Engineer: How does a small helical binder hold a site where greasy strands lie beside loops full of charges and exposed backbone? That is the problem on the HutD protein from Zhihengliuella.

The target sequence is: MAESPQHVIRTADLPVSPWRNGRGKTREILAADGRRLSLALVDQPGEFSSFAGYTRVQTVIEGDLLLLEIDGREHALEQYRPFTYDGGAATSAVLPTGPVVALNAFAGPGTEVFVLILELSKKRPLPLVDDQYGMLLSGHGRLSADGADDELAELDVVVGSNSSDTAVSGRGFFAVVTFQDA

The starting binder is: MTKEELEELFEILEILEKAYEDTLDKIREIAKKGKKNKKELKKLALFLNFIYIFLGIVENELDK

Modelled complex:
């Protein structure tokens, strides 16, 4: 019954790595070819690691608010509102409402990345094409691929595929991450 | 919601549903052509995701 086709990354099975500064933990979902996708638990205020040359899109998916100070300017990241910034910039976090979990998407030189948050529909499947990744943030999701269905657990990641006709339906919030080579 | 407002929402829904189906059809056509059209495919996929979001908004308004 537990078919894990190459269409689903079971996020709960991925290792968790504490940060060297002790202020958080990271679960890496994807890291290849100038593309990175991770979940970060931000436990305490402090600096983020720098990713020079990368574009970073950060989205709070658990918790209410993350304040970023980037090059002396403050930015408020509310839940489910993706924020794009220079991954190489000096960045620190403040946690006015306590710890958060953030989805981080990174694109290296020559790659673009976009993140959209949407609500799934039971009536209308959401297709995911090559180089798209979808994460179930809350609620219930069902993946259709290669003529078969699979249930999604929260935070599982669907790997989009044109050839497998990948589509997701359900009820709840869903993140779509799209990578595109420039 | 007035009758006029309801009729306007159904018109918008019809436009969005057609745009969604047309965009999906184009994605499928381009995907059959292989890898030389990857940029156009991604632009259409992003557009499809955006239409999907608006469809959700309109459908939620129609439900209440």
């Amino acid at each position: 019954m537990a078919e894990s086709p190459q269409h689903v990354i079971r996020t709960a099975d991925l290792p968790v790595s504490p940060w060297r500064n002790g202020r958080g933990k990271t679960r890496e979902i994807l890291a290849a070819d100038g593309r990175r996708l991770s979940l970060a638990l931000v436990d305490q205020p402090g600096e983020f690691s720098s990713f020079a040359g990368y574009t970073r899109v950060q989205t709070v998916i658990e918790g209410d608010l993350l304040l970023l100070e980037i090059d002396g300017r403050e930015h408020a990241l509310e839940q489910y509102r993706p924020f794009t910034y220079d991954g190489g910039a000096a960045t620190s976090a403040v946690l006015p409402t306590g710890p958060v979990v953030a989805l981080n998407a990174f694109a290296g030189p020559g790659t673009e990345v976009f993140v959209l948050i949407l609500e799934l529909s039971k009536k209308r499947p959401l297709p995911l094409v090559d180089d798209q990744y979808g994460m179930l943030l809350s609620g219930h999701g069902r993946l259709s691929a290669d003529g078969a269905d699979d249930e999604l657990a929260e935070l599982d990641v669907v790997v989009g595929s044109n050839s497998s006709d990948t589509a997701v339906s359900g009820r709840g919030f869903f993140a779509v991450v799209t990578f595109q080579d420039a | 919601m007035t009758k006029e407002e309801l009729e306007e929402l159904f018109e918008i829904l019809e436009i969005l549903e057609k745009a969604y189906e047309d965009t999906l059809d184009k994605i499928r056509e381009i995907a059959k052509k292989g890898k030389k059209n990857k940029k156009e495919l991604k632009k259409l996929a992003l557009f499809l995701n955006f239409i999907y979001i608006f469809l959700g908004i309109v459908e939620n308004e129609l439900d209440k």

Analyst: It has to cover the hydrophobic side chains while giving nearby polar groups partners. All structures and binding outcomes here are computed, not measured. Each design makes swaps in the binder's parent sequence, meaning the best so far.

Engineer: Binder E59, on helix 2, forms a salt bridge with target R124. Judge E59Y: does predicted binding drop?

Analyst: Yes, it drops. Tyrosine only grazes R124, and a neutral ring probably cannot replace the charge pairing.

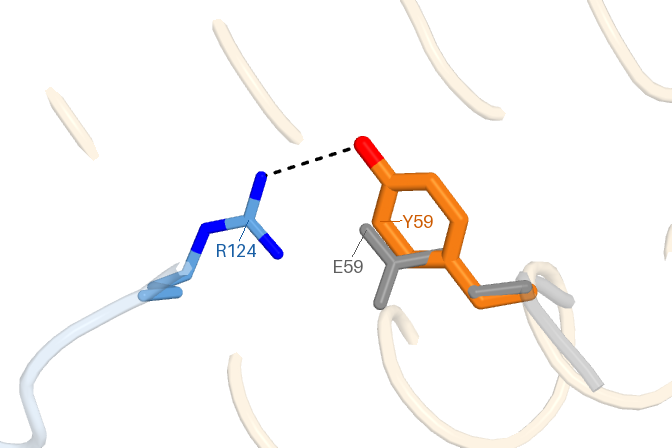
E59Y beside target R124, with the old side chain gray, the new one orange and target residues blue. These views use one predicted model apiece and draw its polar contacts as dashes; the text counts only contacts that most of the models share.

Engineer: Y52 lies against target L118, R124 and L126 and hydrogen-bonds to the S121 and R124 backbone. I53 touches target L116 and L118, and N60 skims E119. Is Y52F+I53V+N60D an upgrade?

Analyst: No, it's a predicted downgrade. F52 still packs but lacks the hydroxyl for those bonds, V53 loses L116, and D60 puts like charge near E119. Any of these could contribute.

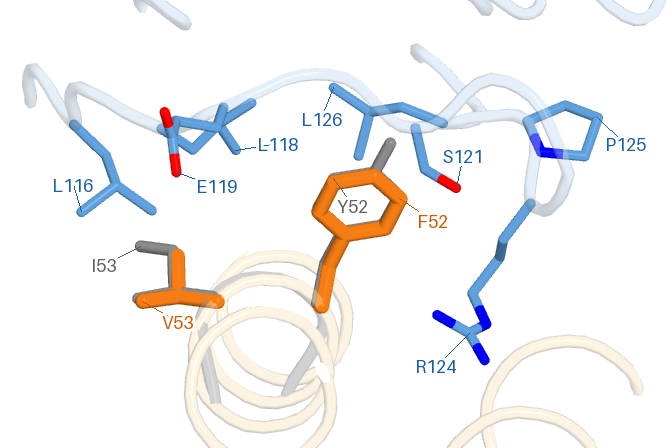
Y52F+I53V with target L116, L118, S121 and R124.

Engineer: On helix 1, Y20 rests on target R124 and bonds to the P125 backbone. A31 brushes target N162, and K39 meets A182. How does Y20L+A31S+K39H compare?

Analyst: It probably underperforms the parent sequence. L20 keeps R124 but loses the bond, S31 has no steady partner, and H39 meets target Q180. Binder Y52 also trades its S121 bond for P125. The missing hydroxyl at 20 is one plausible cause.

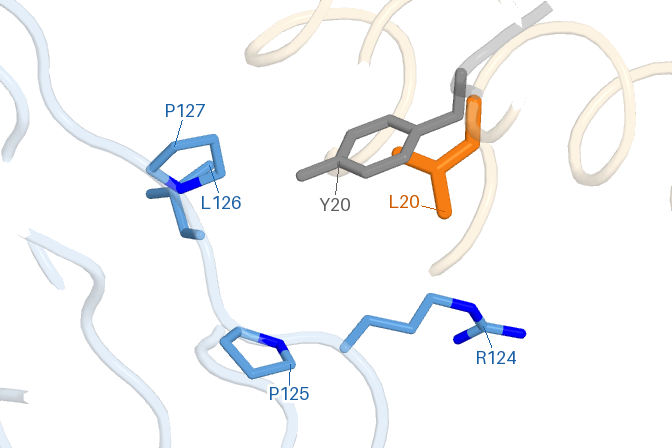
Y20L near target R124 and P125.

Engineer: E17 pairs with target R124. Would E17D+Y52W+I53F, which also replaces both residues covering target L118, bind less well?

Analyst: Yes, far less well by prediction, with no reliable bound arrangement emerging. Two larger neighbours may crowd the site, but there are no contacts to confirm that.

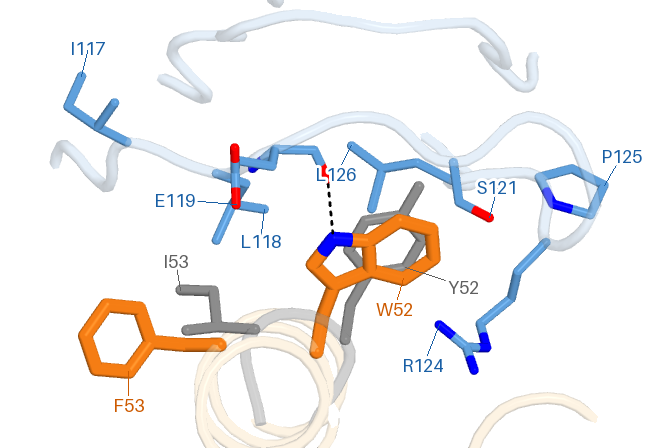
Y52W+I53F with target L118, S121, R124 and L126.

Engineer: K43 only grazes target Q180. Does binding fall with K43E?

Analyst: No, it holds steady in the prediction. E43 has no lasting contact, so this position seems peripheral. The parent sequence keeps K43.

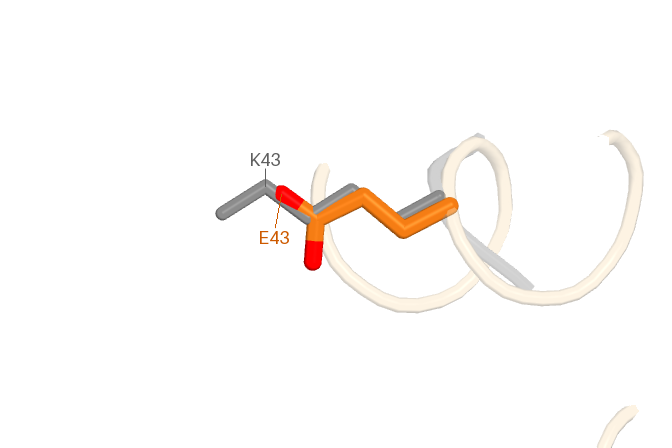
K43E, with no target residue close enough to draw.

Engineer: K42 lies against target D131, T178 and Q180, with a salt bridge to D131. Is K42M an upgrade?

Analyst: Yes, a predicted upgrade, and it enters the parent sequence. Methionine keeps those neighbours and adds target V129 and Q132. Binder K38 takes over the D131 bridge, while R28 pairs with target D165 and L41 meets N162. A flexible nonpolar chain likely fits this spot better, with another lysine supplying the charge.

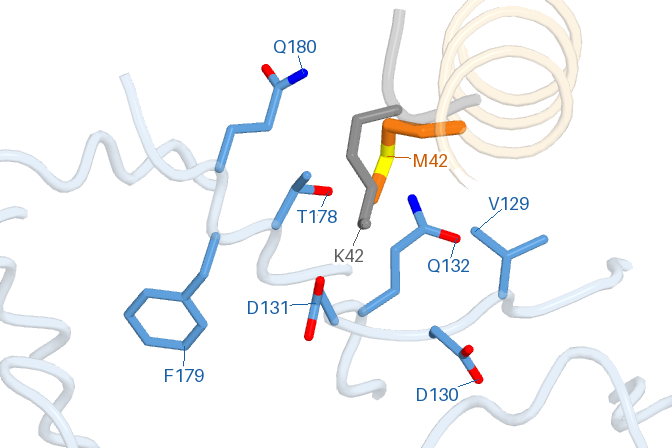
K42M among target V129, D131, Q132, T178 and Q180.

Engineer: L24 sits on target P127, A31 brushes N162, and L55 leans on R124. Evaluate L24Y+A31K+L55A.

Analyst: It probably outperforms the parent sequence, and all three swaps carry forward. Y24 keeps P127 and bonds to target D165, which binder R28 releases. K31 bonds to the backbone of target L128, S161 and S164, and lysine's amine suits such a cluster of carbonyls. A55 hardly reaches R124. The new bonds plausibly explain the gain, though no swap is isolated.

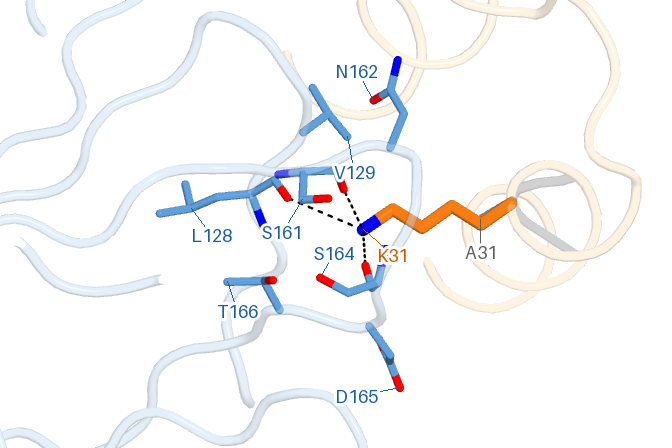
A31K with target L128, S161, N162 and S164.

Engineer: T2 has no steady contact, E17 now pairs with target K123 and R124, and N49 touches target L116 and bonds to Q132. Would T2K+E17D+N49E bind less well?

Analyst: No, about as well in the model, so nothing is kept. K2 stays free, D17 retains only R124, and E49 keeps the Q132 bond while touching target V176. The main polar links survive, which also suggests E17D was not behind the earlier loss of a pose.

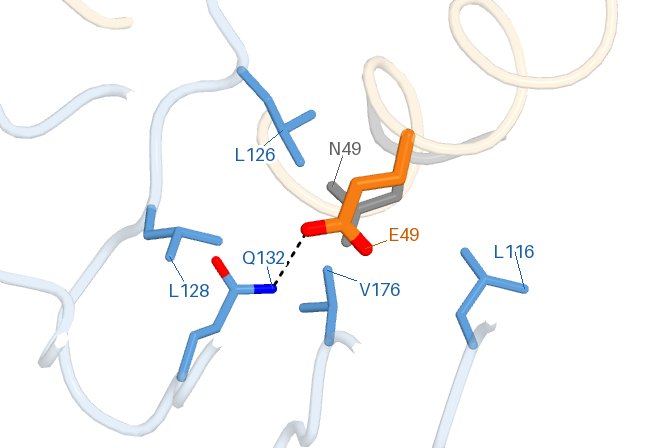
N49E near target L116, Q132 and V176.

Engineer: I30, on helix 1, has no steady target contact. Does I30E lower binding?

Analyst: Yes, predicted binding drops sharply, and no dependable pose is found. Interface contacts don't explain this. Perhaps isoleucine helps hold the binder's helices together and a charge disrupts them.

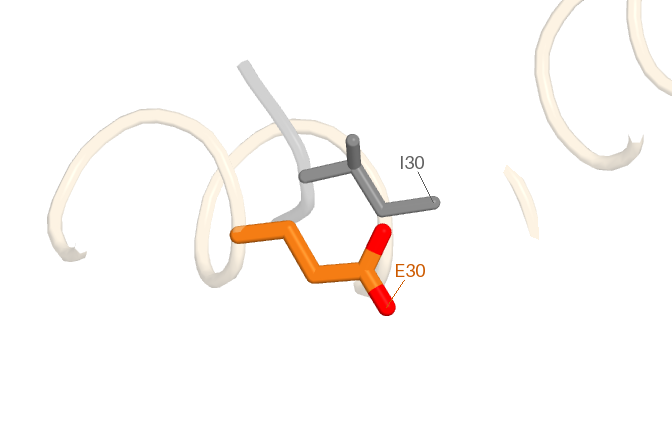
I30E laid onto the parent's pose, with no target residue close enough to draw.

Engineer: Y24 bonds to target D165, K31 to the loop backbone, and M42 covers target V129, T178 and Q180. Is Y24I+K31E+M42K an upgrade?

Analyst: No, a large predicted downgrade. I24 and E31 still touch target P127 and N162 but lose their hydrogen bonds; a carboxylate cannot donate to carbonyls. K42 leaves V129 and takes target D131 from binder K38. The damage is probably shared.

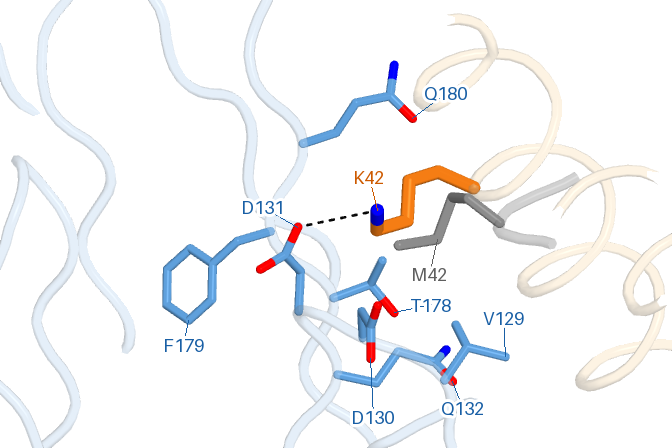
M42K with target V129, D131, T178 and Q180.

Engineer: A45 sits against target V129. How does A45S fare?

Analyst: It probably matches the parent sequence and is not adopted. Serine keeps V129 and bonds to target Q132. That bond may only repay the cost of taking a hydroxyl out of water.

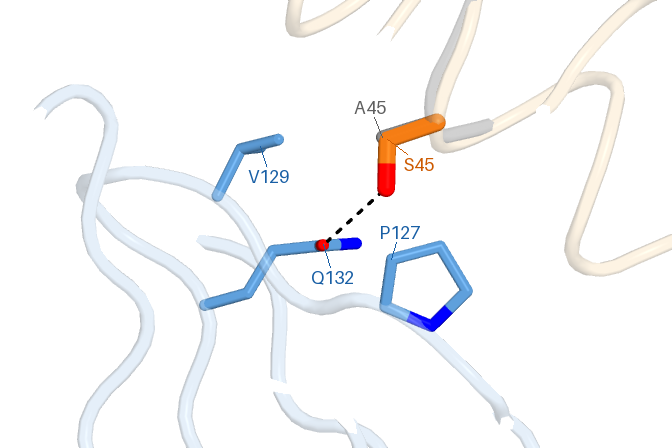
A45S beside target P127, V129 and Q132.

Engineer: Y24 and L48 both rest on target P127, which I27 grazes, and Y24 also bonds to D165. Would Y24H+I27V+L48F bind less well?

Analyst: Yes, it is expected to bind less well. H24 loses D165, V27 loses contact, and binder M42 slips off target V129. F48 adds target L126, but that apparently doesn't compensate.

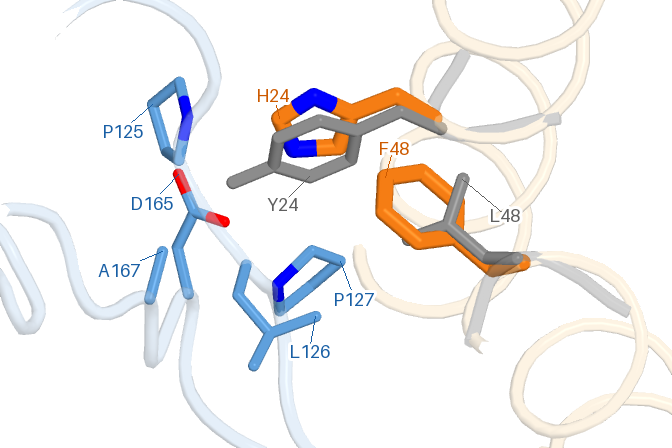
Y24H+L48F around target L126, P127 and D165.

Engineer: D25 has no steady partner, K31 holds the target's loop backbone, and M42 reaches target V129. Does binding drop with D25N+K31N+M42K?

Analyst: Yes, the prediction falls. N25 stays free, and N31 touches target N162 without lysine's bonds, probably being too short. K42 bridges to target D131 and bonds to the F179 backbone but gives up V129, undoing a swap that helped alone.

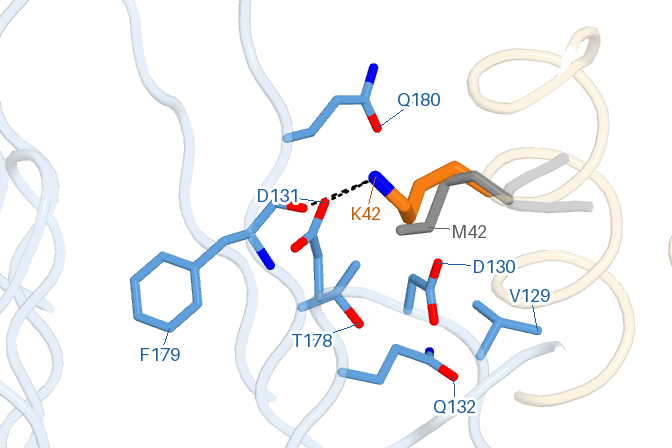
M42K near target V129, D131 and F179.

Engineer: Is K31N+L48A+Y52L an upgrade? K31 and Y52 both bond to target backbone, and L48 lies on target P127.

Analyst: No, it's a downgrade in the model. N31 bonds to target N162 and D165 in place of lysine's partners, and A48 still touches P127. L52 loses its backbone bonds along with target L118 and L120. Weaker anchoring at 31 and 52 is a likely reason.

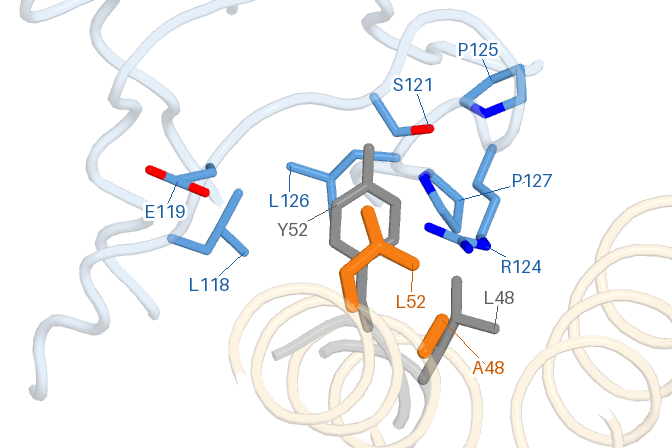
Y52L+L48A with target L118, S121, R124 and P127.

Engineer: Y20 bonds to the target's P125 backbone, M42 covers V129, T178 and Q180, and A55 skims R124. Evaluate Y20L+M42Q+A55V.

Analyst: It probably underperforms the parent sequence. L20 again lacks the bond, Q42 makes only glancing contacts, and V55 has no steady one. Binder E59 and N60 also lose their links to target K123 and E119. Polar glutamine seems a poor substitute for methionine, though it isn't tested alone.

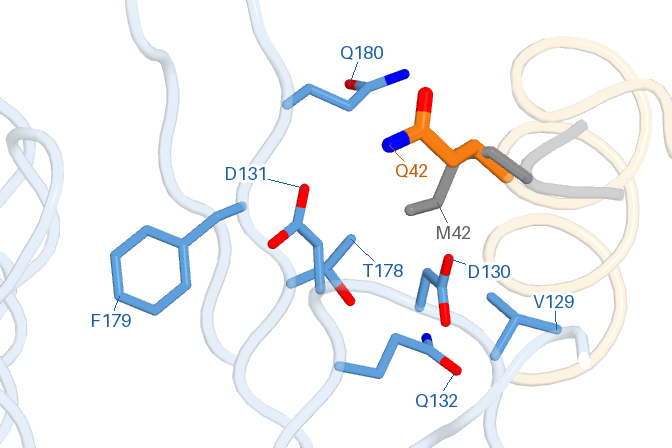
M42Q with target V129, D131, T178 and Q180.

Engineer: E14 has no steady contact, E17 pairs with target K123 and R124, and N49 bonds to target Q132. Would E14D+E17D+N49E bind less well?

Analyst: No, predicted binding is about the same, and the parent sequence stands. D14 stays free, D17 keeps R124, and E49 keeps Q132. Preserving those partners again appears sufficient.

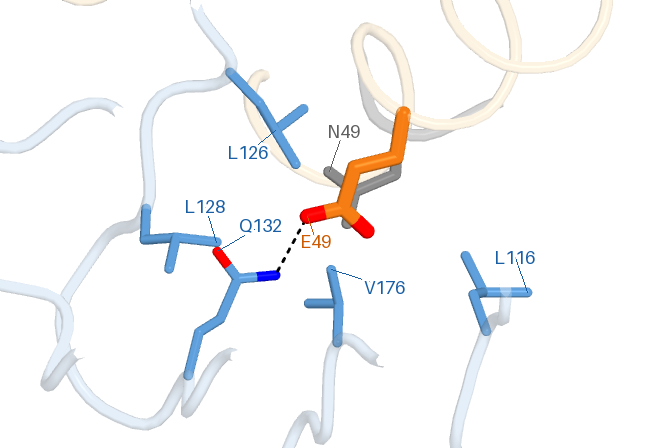
N49E with target L116, Q132 and V176.

Engineer: Which design is best overall?

Analyst: The one carrying L24Y+A31K+K42M+L55A, predicted to bind far better than the start, with a confidently modelled interface.

Its sequence is: MTKEELEELFEILEILEKAYEDTYDKIREIKKKGKKNKKELMKLALFLNFIYIFAGIVENELDK

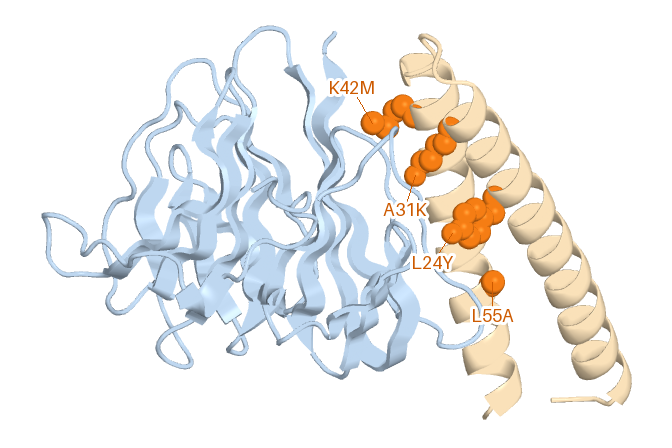
The final complex, target pale blue and binder pale orange, with side chains that differ from the start as orange spheres.

Engineer: So what does this target want?

Analyst: The predictions favor a nonpolar face on helix 2. Binder M42, A45, L46, L48, F50 and I53 cover target F114, L116, L118, P127, V129 and T178, with the clearest evidence for methionine over lysine at 42.

Around that face, they favor hydrogen-bond donors with reach: binder Y20 and Y52 for the backbone between target S121 and P125, Y24 for D165, and K31 for the L128, S161 and S164 backbone. That support comes from combined swaps. Acids at binder 17 and 59 suit target K123 and R124, K38 suits D131, and either asparagine or glutamate at 49 serves Q132.

They disfavor removing those donors, enlarging 52 and 53 together, trading the acid at 59 for tyrosine, or putting glutamate at 30, even though that position makes no steady contact with the target.